Engineer: How does the starting design sit on its target? It is a nanobody against ribosomal silencing factor RsfS from unclassified Candidatus Bipolaricaulota.

Target sequence: MHIIEDKKGTHPVILDMRDTTIPTSWFLIAEGEHPLHVRALAEELLEKLPLEPSHLEGLTEGRWVLLDYGGVVIHLFEREARSFYDLEGLWSDKVVPNPE

Starting nanobody: QVQLQESGGGLVQAGGSLRLSCTYSGQTSLIVLLGWFRQAPGKERETVATISVGRNIPQYADAVKGRFTISRDNAKDTVYLEMNSLKPEDTAVYYCASSDILKGPGGFNNWGQGTQVTVSS

Predicted starting complex, target first:
């Protein structure tokens, strides 16, 4: 998660999914300015995290990249797509307050 | 699992209107997109319209833009396709489908059985 937080303009948000029917504990939602930025973020995570994701989707297009690490599912959106899907609105009661 | 059931298909004259309905049930909290697709005989299945669950934002194929409207009634767990100014080219089996949050942008992974729409000239 420090990889995402160290990048300007990603605006990371964490959702606490532990009390939901979805089989994970956390969503991490972040954005890139455009599809190339999203792909760069995703590729950096793949390179630097010690685990392989059990499911990876959307890397080529860079509109929405999903990285499923089991206990954490990472959603990387281009900016328009983040607003379009609006997972934060759909699960607004699960948003973990950002200390920054 | 998400279950989807279409209804409302039938025979209609060119220029006419139909409204398709699709009820969804089961693990509906997984749904991020709902959509209508169609497949004419001898052709590949194509997207007609989609709607996002988060913001109810519709998107349409060019061939139906301005003639078809997708909408949701969340209280009834139902998505609609209102089809106006129908053309013989709209003849197809129409499918309702949903996209699962944990599958990402990989497409629509739950499908109904389809309902036939036939537009006579």
């Amino acid at each position: 998660m420090h990889i995402i937080e160290d990048k300007k303009g990603t605006h990371p948000v964490i959702l606490d999914m532990r009390d939901t029917t979805i089989p994970t504990s956390w969503f991490l939602i972040a954005e890139g300015e455009h599809p190339l930025h999203v792909r760069a973020l995703a590729e950096e995570l793949l390179e630097k995290l010690p685990l392989e994701p059990s499911h990876l989707e959307g890397l080529t297009e860079g509109r929405w990249v999903l990285l499923d690490y089991g206990g954490v599912v990472i959603h990387l959106f281009e900016r328009e797509a983040r607003s379009f899907y609006d997972l934060e609105g759909l699960w607004s009661d699960k948003v973990v307050p950002n200390p920054e | 699992q998400v279950q989807l059931q279409e209804s409302g298909g039938g025979l209609v004259q060119a220029g006419g209107s139909l409204r398709l309905s699709c009820t969804y049930s089961g693990q509906t909290s997984l749904i991020v997109l709902l959509g209508w697709f169609r497949q004419a005989p001898g052709k590949e299945r194509e997207t007609v319209a989609t709607i996002s669950v988060g913001r109810n934002i519709p998107q349409y194929a060019d061939a139906v833009k301005g003639r078809f409207t997708i909408s949701r009634d969340n209280a009834k767990d139902t998505v609609y396709l209102e089809m106006n100014s129908l053309k013989p080219e709209d003849t197809a089996v129409y499918y309702c489908a949903s996209s699962d949050i944990l599958k990402g942008p990989g497409g629509f992974n739950n499908w109904g059985q389809g309902t036939q729409v036939t537009v006579s000239s």

Analyst: Structures and outcomes here are all computed, with nothing measured. Numbering runs sequentially along each chain, not by an antibody scheme. CDR1 reaches the target's Thr21, Ile22, Trp64, Phe84, Tyr85 and Trp91. CDR2 gathers around the target's helical Phe84, while CDR3 covers a largely hydrophobic patch including Phe27, Val73 and Leu87.

Engineer: The binder's Gly54, in CDR2, grazes the target's Tyr85, Asp86 and Leu90. What's changing glycine 54 to tryptophan likely to do to binding?

Analyst: Likely diminish it greatly. The mutant has no reliable predicted placement, perhaps because an indole ring cannot fit so close to the target.

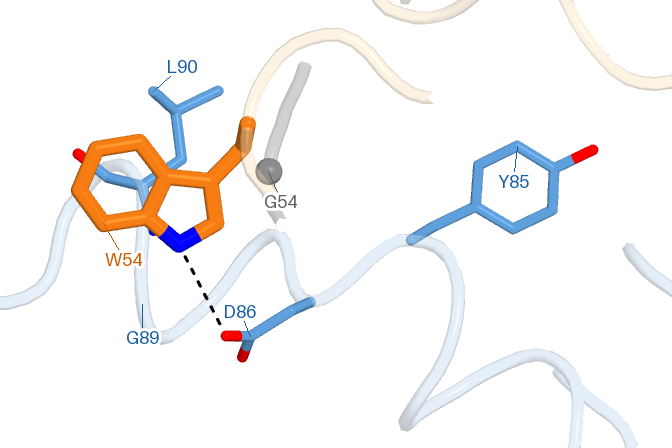
Glycine 54 to tryptophan near the target's Tyr85, Asp86 and Leu90, with the old side chain gray, the new orange and target residues blue. Here and below, any dashes link polar atoms that lie close in one sampled model; only those that persist from model to model count as bonds in the text.

Engineer: Does binding survive glycine 54 to alanine, at that same light contact?

Analyst: Yes, and it is predicted to improve. Ala54 rests against the target's Asp86 and Leu90, its methyl probably filling a small gap. This mutant becomes the incumbent, the best design so far and the base for further changes.

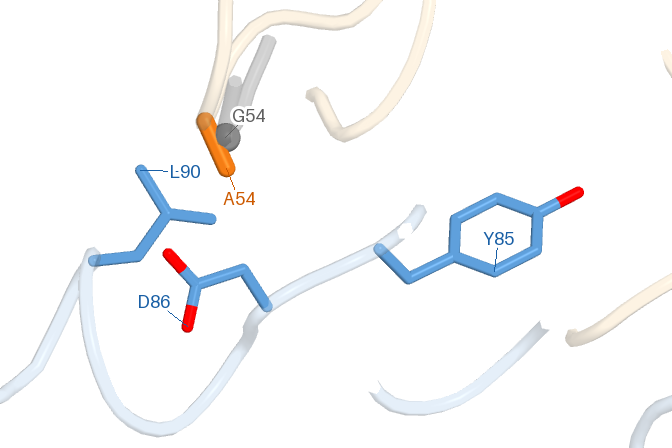
Glycine 54 to alanine, with the target's Tyr85, Asp86 and Leu90.

Engineer: In CDR1, Ser29 hydrogen-bonds to the target's Thr21 and touches Trp91, while Ala54 meets Asp86 and Leu90. How does serine 29 to valine, with alanine 54 to glutamine, affect binding?

Analyst: It erodes predicted binding severely. Val29 loses the hydrogen bond and only skims both partners, while Gln54 adds the target's Gly89. The lost bond or crowding at 54 could be responsible, and neither change is kept.

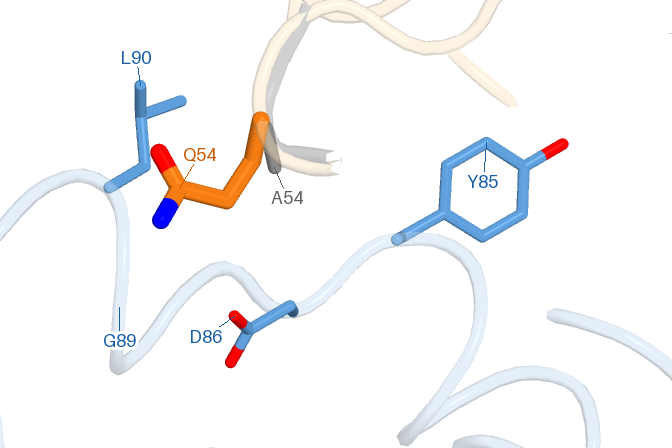
Alanine 54 to glutamine, with the target's Asp86, Gly89 and Leu90.

Engineer: CDR3's Lys103 brushes the target's His55, Glu57 and Leu66. Does lysine 103 to serine improve binding?

Analyst: No, predicted binding is worse. Ser103 makes no lasting contact. The binder's Ile101 gains partners, but Ser29 loses the target's Thr21 and Trp91, and Leu102 loses Phe27. A longer side chain may help keep the loops seated.

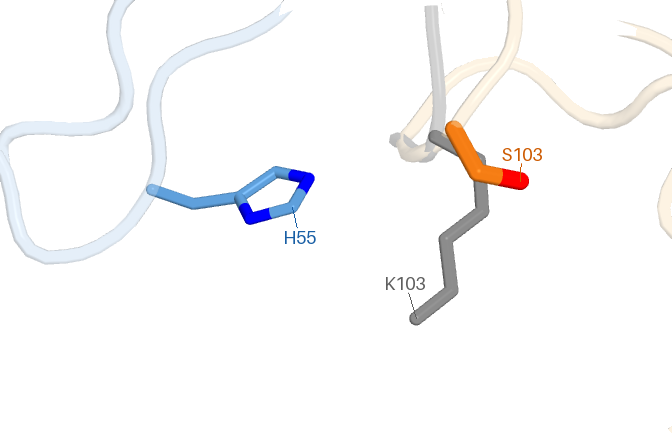
Lysine 103 to serine, with the target's His55.

Engineer: Gly106, also in CDR3, just reaches the target's Glu57. Is glycine 106 to leucine likely to strengthen binding?

Analyst: No, it probably weakens it. Leu106 lies against Glu57, and the binder's Pro105 gains the target's Leu66. Those additions don't explain a loss, but the loop may need glycine's flexibility.

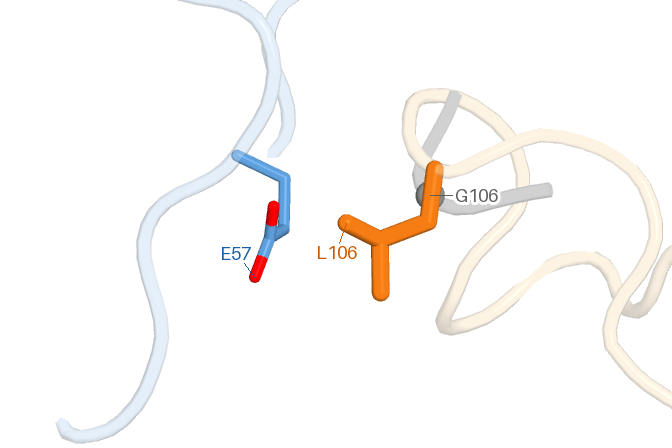
Glycine 106 to leucine, with the target's Glu57.

Engineer: In the incumbent's CDR2, Arg55 hydrogen-bonds to the target's Ser83, backbone and side chain, and leans on Asp86. What should arginine 55 to serine do to binding?

Analyst: Likely diminish it. Ser55 and the binder's Ser52 now hydrogen-bond to the target's Phe84 backbone. That apparently cannot replace arginine's reach to Ser83, or its positive charge beside Asp86.

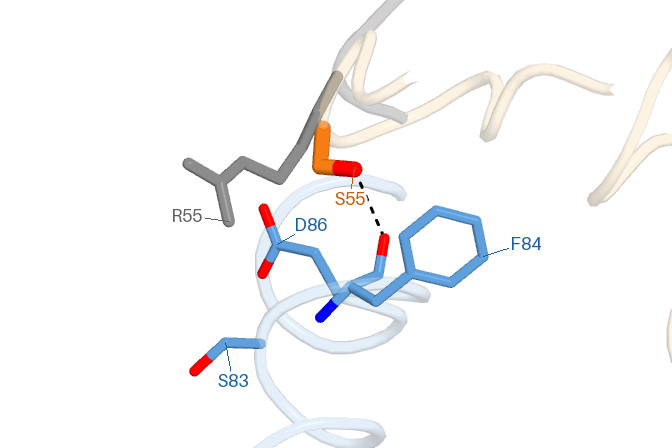
Arginine 55 to serine, with the target's Ser83, Phe84 and Asp86.

Engineer: CDR1's Leu30 sits against the target's Ile22. Does binding survive leucine 30 to arginine intact?

Analyst: Yes, and the prediction improves, making this the incumbent. Arg30 only grazes the target's Ile22 and Pro23, while the binder's Val32 gains Tyr85. The loop may settle better, though arginine's own contacts don't explain the gain.

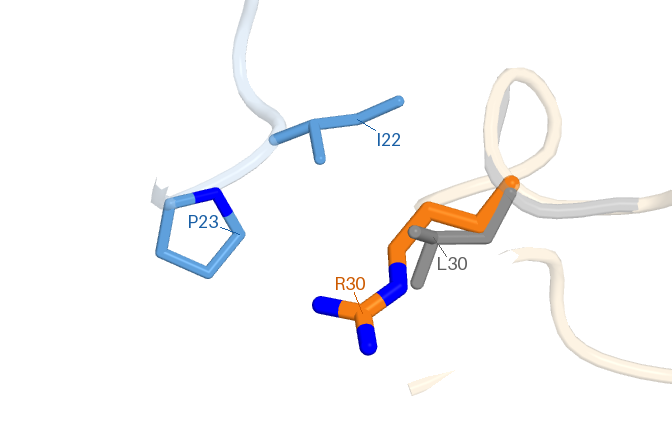
Leucine 30 to arginine, with the target's Ile22 and Pro23.

Engineer: CDR1's Leu33 contacts the target's Phe84 and Tyr85, and CDR3's Pro105 contacts Glu57 and Trp64. Briefly, how does leucine 33 to tryptophan, with proline 105 to tyrosine, change binding?

Analyst: It sharply erodes predicted binding, leaving no dependable pose. Either large ring could crowd the interface, and losing proline could loosen CDR3. The effects can't be separated.

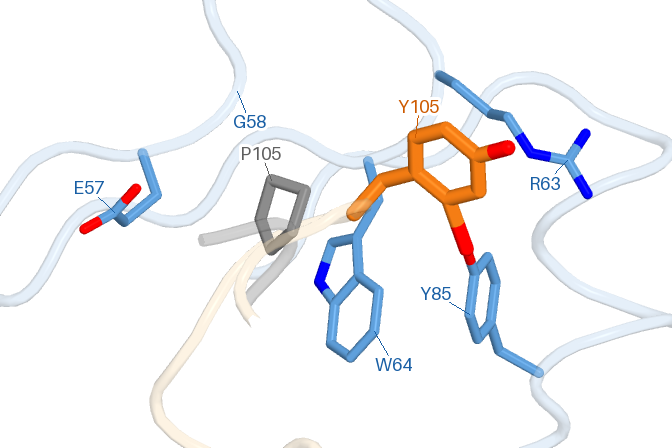
Proline 105 to tyrosine, with the target's Glu57 and Trp64.

Engineer: Take Leu33, on the target's Phe84 and Tyr85, and Arg55, on Ser83 and Asp86. Does leucine 33 to valine, with arginine 55 to leucine, improve binding?

Analyst: No, it is predicted to worsen it. The shorter Val33 keeps only Tyr85, and Leu55 touches Asp86 but cannot replace the hydrogen bonds to Ser83. Either loss might matter.

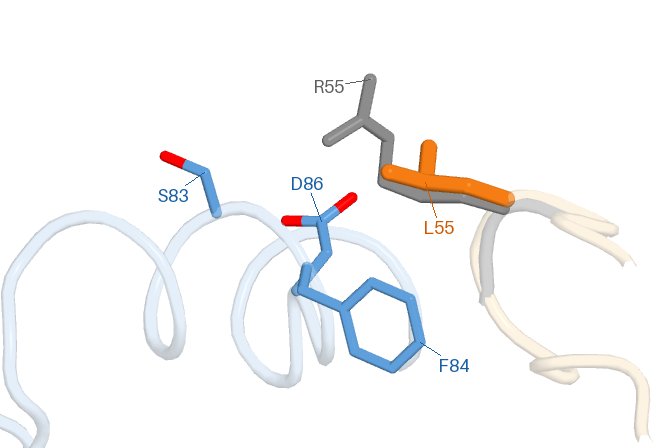
Arginine 55 to leucine, with the target's Ser83, Phe84 and Asp86.

Engineer: CDR2's Ser52 touches the target's Phe84. Is serine 52 to threonine likely to strengthen binding?

Analyst: No, it is probably neutral, so serine stays. Thr52 still meets Phe84. The binder's Leu33 loses that ring while Val32 gains the target's Leu87, so the extra methyl seems merely to redistribute packing.

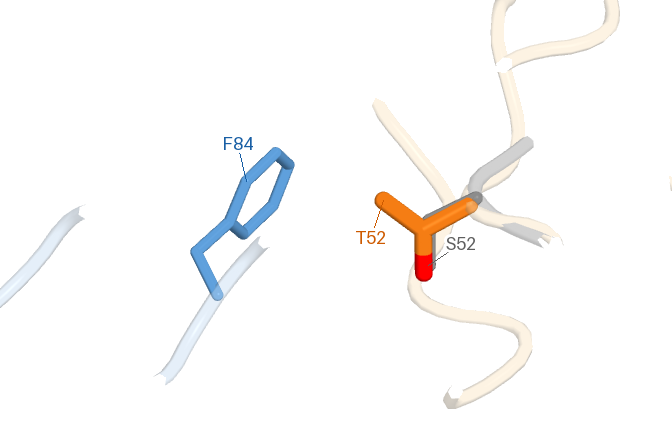
Serine 52 to threonine, with the target's Phe84.

Engineer: The binder's Ile57 also lies against the target's Phe84. What's isoleucine 57 to tyrosine likely to do?

Analyst: Likely diminish binding. Tyr57 keeps Phe84, but the binder's Arg55 trades its hydrogen bond to the target's Ser83 side chain for a salt bridge with Asp86. The larger ring may disturb CDR2's fit.

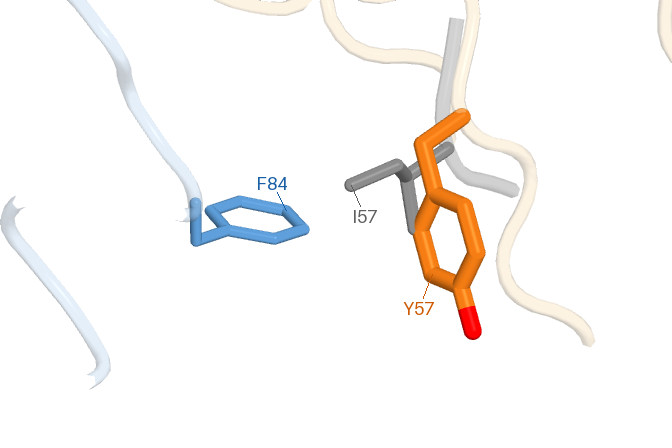
Isoleucine 57 to tyrosine, with the target's Phe84.

Engineer: Ser29 holds the target's Thr21 and Trp91, and CDR3's Ile101 contacts Phe27 and Leu87. Does binding survive serine 29 to phenylalanine together with isoleucine 101 to valine?

Analyst: Yes, it is predicted to improve, and both changes enter the incumbent. Phe29 gives up the hydrogen bond but nestles against the target's Thr20, Ile22 and Trp91. Val101 retains its partners and adds Trp91. The binder's Arg30 also settles on Ile22, and Val32 on Leu87. Fuller hydrophobic packing plausibly helps, though neither change can be credited alone.

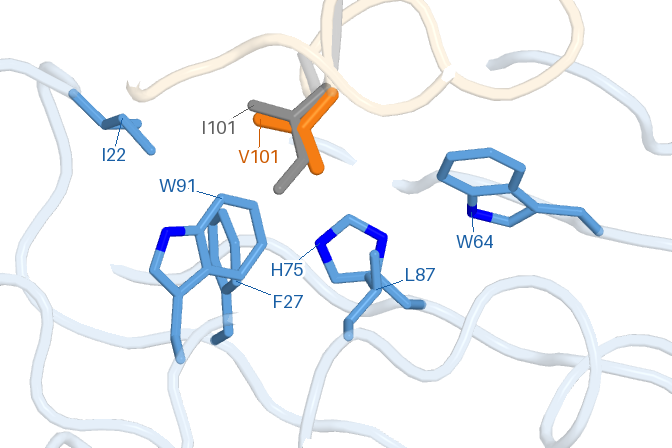
Isoleucine 101 to valine, with the target's Phe27, Leu87 and Trp91.

Engineer: Back to Gly106 and its faint contact with the target's Glu57. How does glycine 106 to tyrosine change binding?

Analyst: It erodes predicted binding. Tyr106 reaches the target's Gly58, Glu61 and Arg63, while the binder's Leu33 loses Phe84. As with leucine, bulk here may alter how the loop sits.

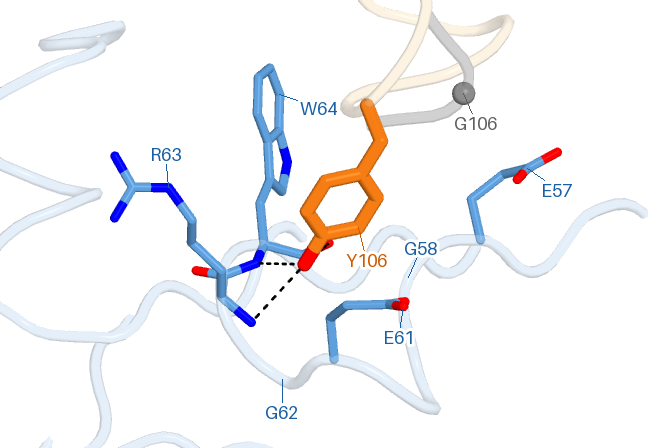
Glycine 106 to tyrosine, with the target's Gly58, Glu61 and Arg63.

Engineer: Ile57 still rests on the target's Phe84. Does isoleucine 57 to valine improve binding?

Analyst: No, the prediction is roughly neutral, and isoleucine stays. Val57 preserves the contact, suggesting that a compact branched side chain is enough.

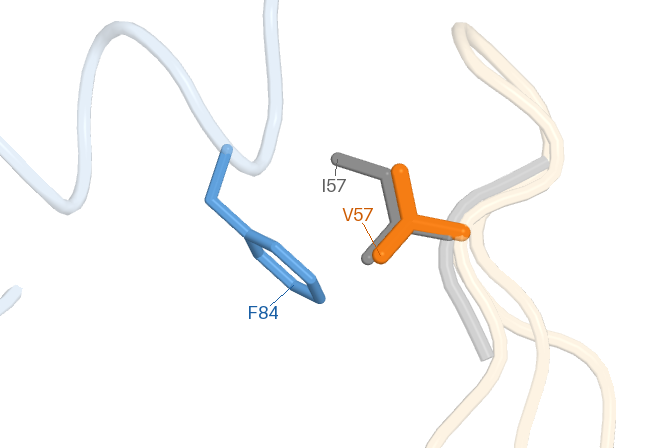
Isoleucine 57 to valine, with the target's Phe84.

Engineer: Phe29 contacts the target's Thr20, Ile22 and Trp91, and Ser52 contacts Phe84. Is phenylalanine 29 to tryptophan, with serine 52 to tyrosine, likely to strengthen binding?

Analyst: No, it probably weakens it greatly, and no credible pose emerges. Both changes add bulk at existing contacts, so either might overfill its site.

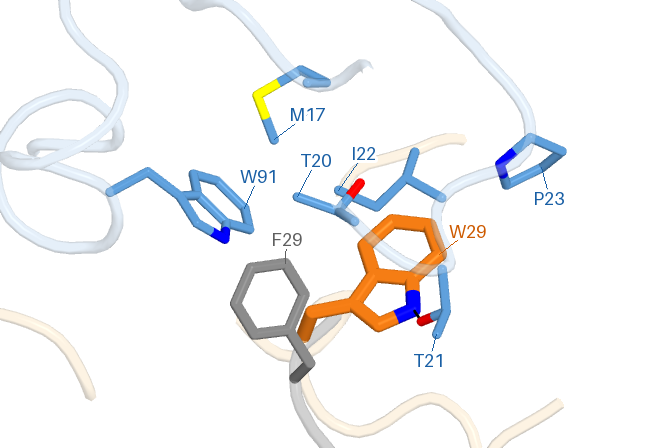
Phenylalanine 29 to tryptophan, with the target's Thr20, Ile22 and Trp91.

Engineer: Lys103 remains in loose contact with the target's His55, Glu57 and Leu66. What's lysine 103 to glutamine likely to do to binding?

Analyst: Likely very little, so the incumbent stands. Gln103 brushes the same residues. Given the serine mutant, length seems to matter more here than charge.

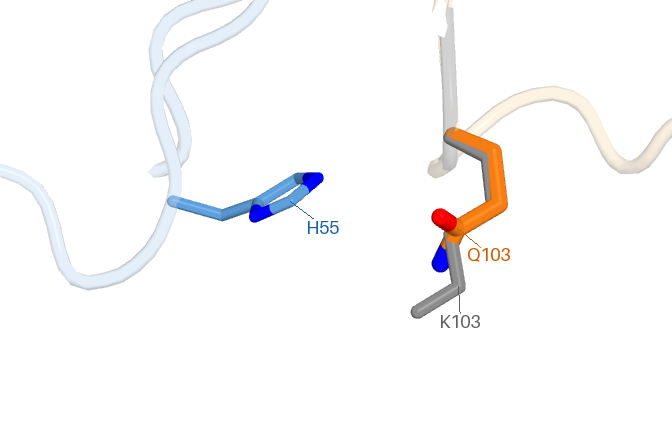
Lysine 103 to glutamine, with the target's His55.

Engineer: CDR2's Val53 skims the target's Leu90. Does binding survive valine 53 to proline intact?

Analyst: No, it is predicted to weaken drastically. Pro53 still skims Leu90, while the binder's Val32 loses the target's Tyr85 and Phe29 gains Met17. These shifts hardly explain so large a drop, but proline may strain the CDR2 backbone.

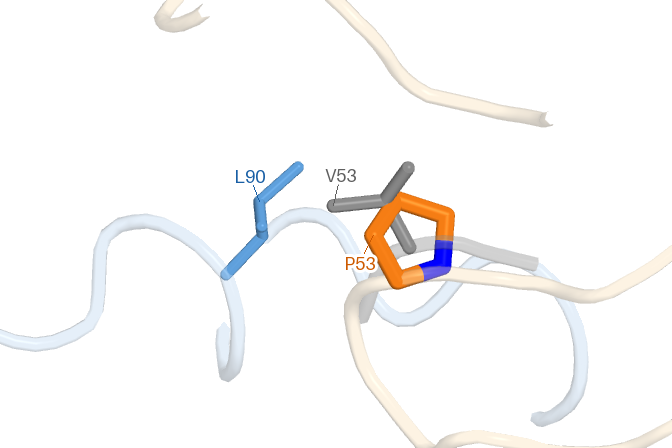
Valine 53 to proline, with the target's Leu90.

Engineer: Which design comes out best overall?

Analyst: The incumbent carrying glycine 54 to alanine, leucine 30 to arginine, serine 29 to phenylalanine and isoleucine 101 to valine. Its interface is confidently modelled, and its predicted binding is far better than the starting design's.

Final nanobody: QVQLQESGGGLVQAGGSLRLSCTYSGQTFRIVLLGWFRQAPGKERETVATISVARNIPQYADAVKGRFTISRDNAKDTVYLEMNSLKPEDTAVYYCASSDVLKGPGGFNNWGQGTQVTVSS

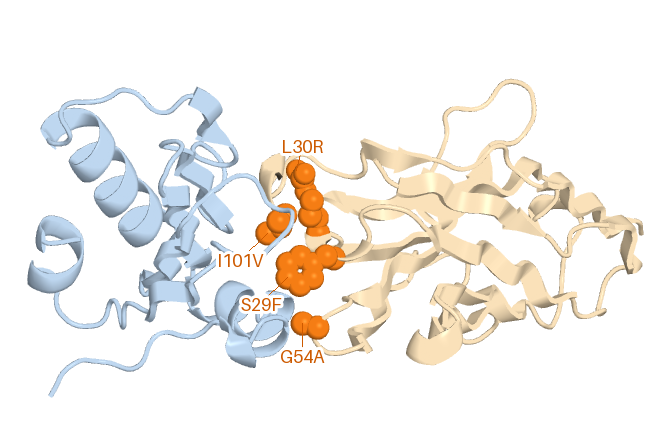
The final complex, with the target pale blue, the binder pale orange and side chains that differ from the start as orange spheres.

Engineer: So what does this target want from a binder?

Analyst: The predictions favor closely fitted hydrophobic packing. The binder's Phe29 and Val101, supported only as a pair, share the target's Trp91. Val32, Leu102 and Pro105 cover more of the surface around the target's Ile22, Phe27, Trp64 and Leu87. The target's Phe84 is surrounded by the binder's Leu33, Gln59, a small residue at 52, and isoleucine or valine at 57.

Elsewhere on the binder, they favor alanine at 54 against the target's Asp86 and Leu90, arginine at 55 for hydrogen bonds to Ser83, arginine over leucine at 30, a long polar side chain at 103 and glycine at 106. They disfavor proline at 53, serine at 55 or 103, and bulky replacements at 54, 57 and 106, even when these add contacts.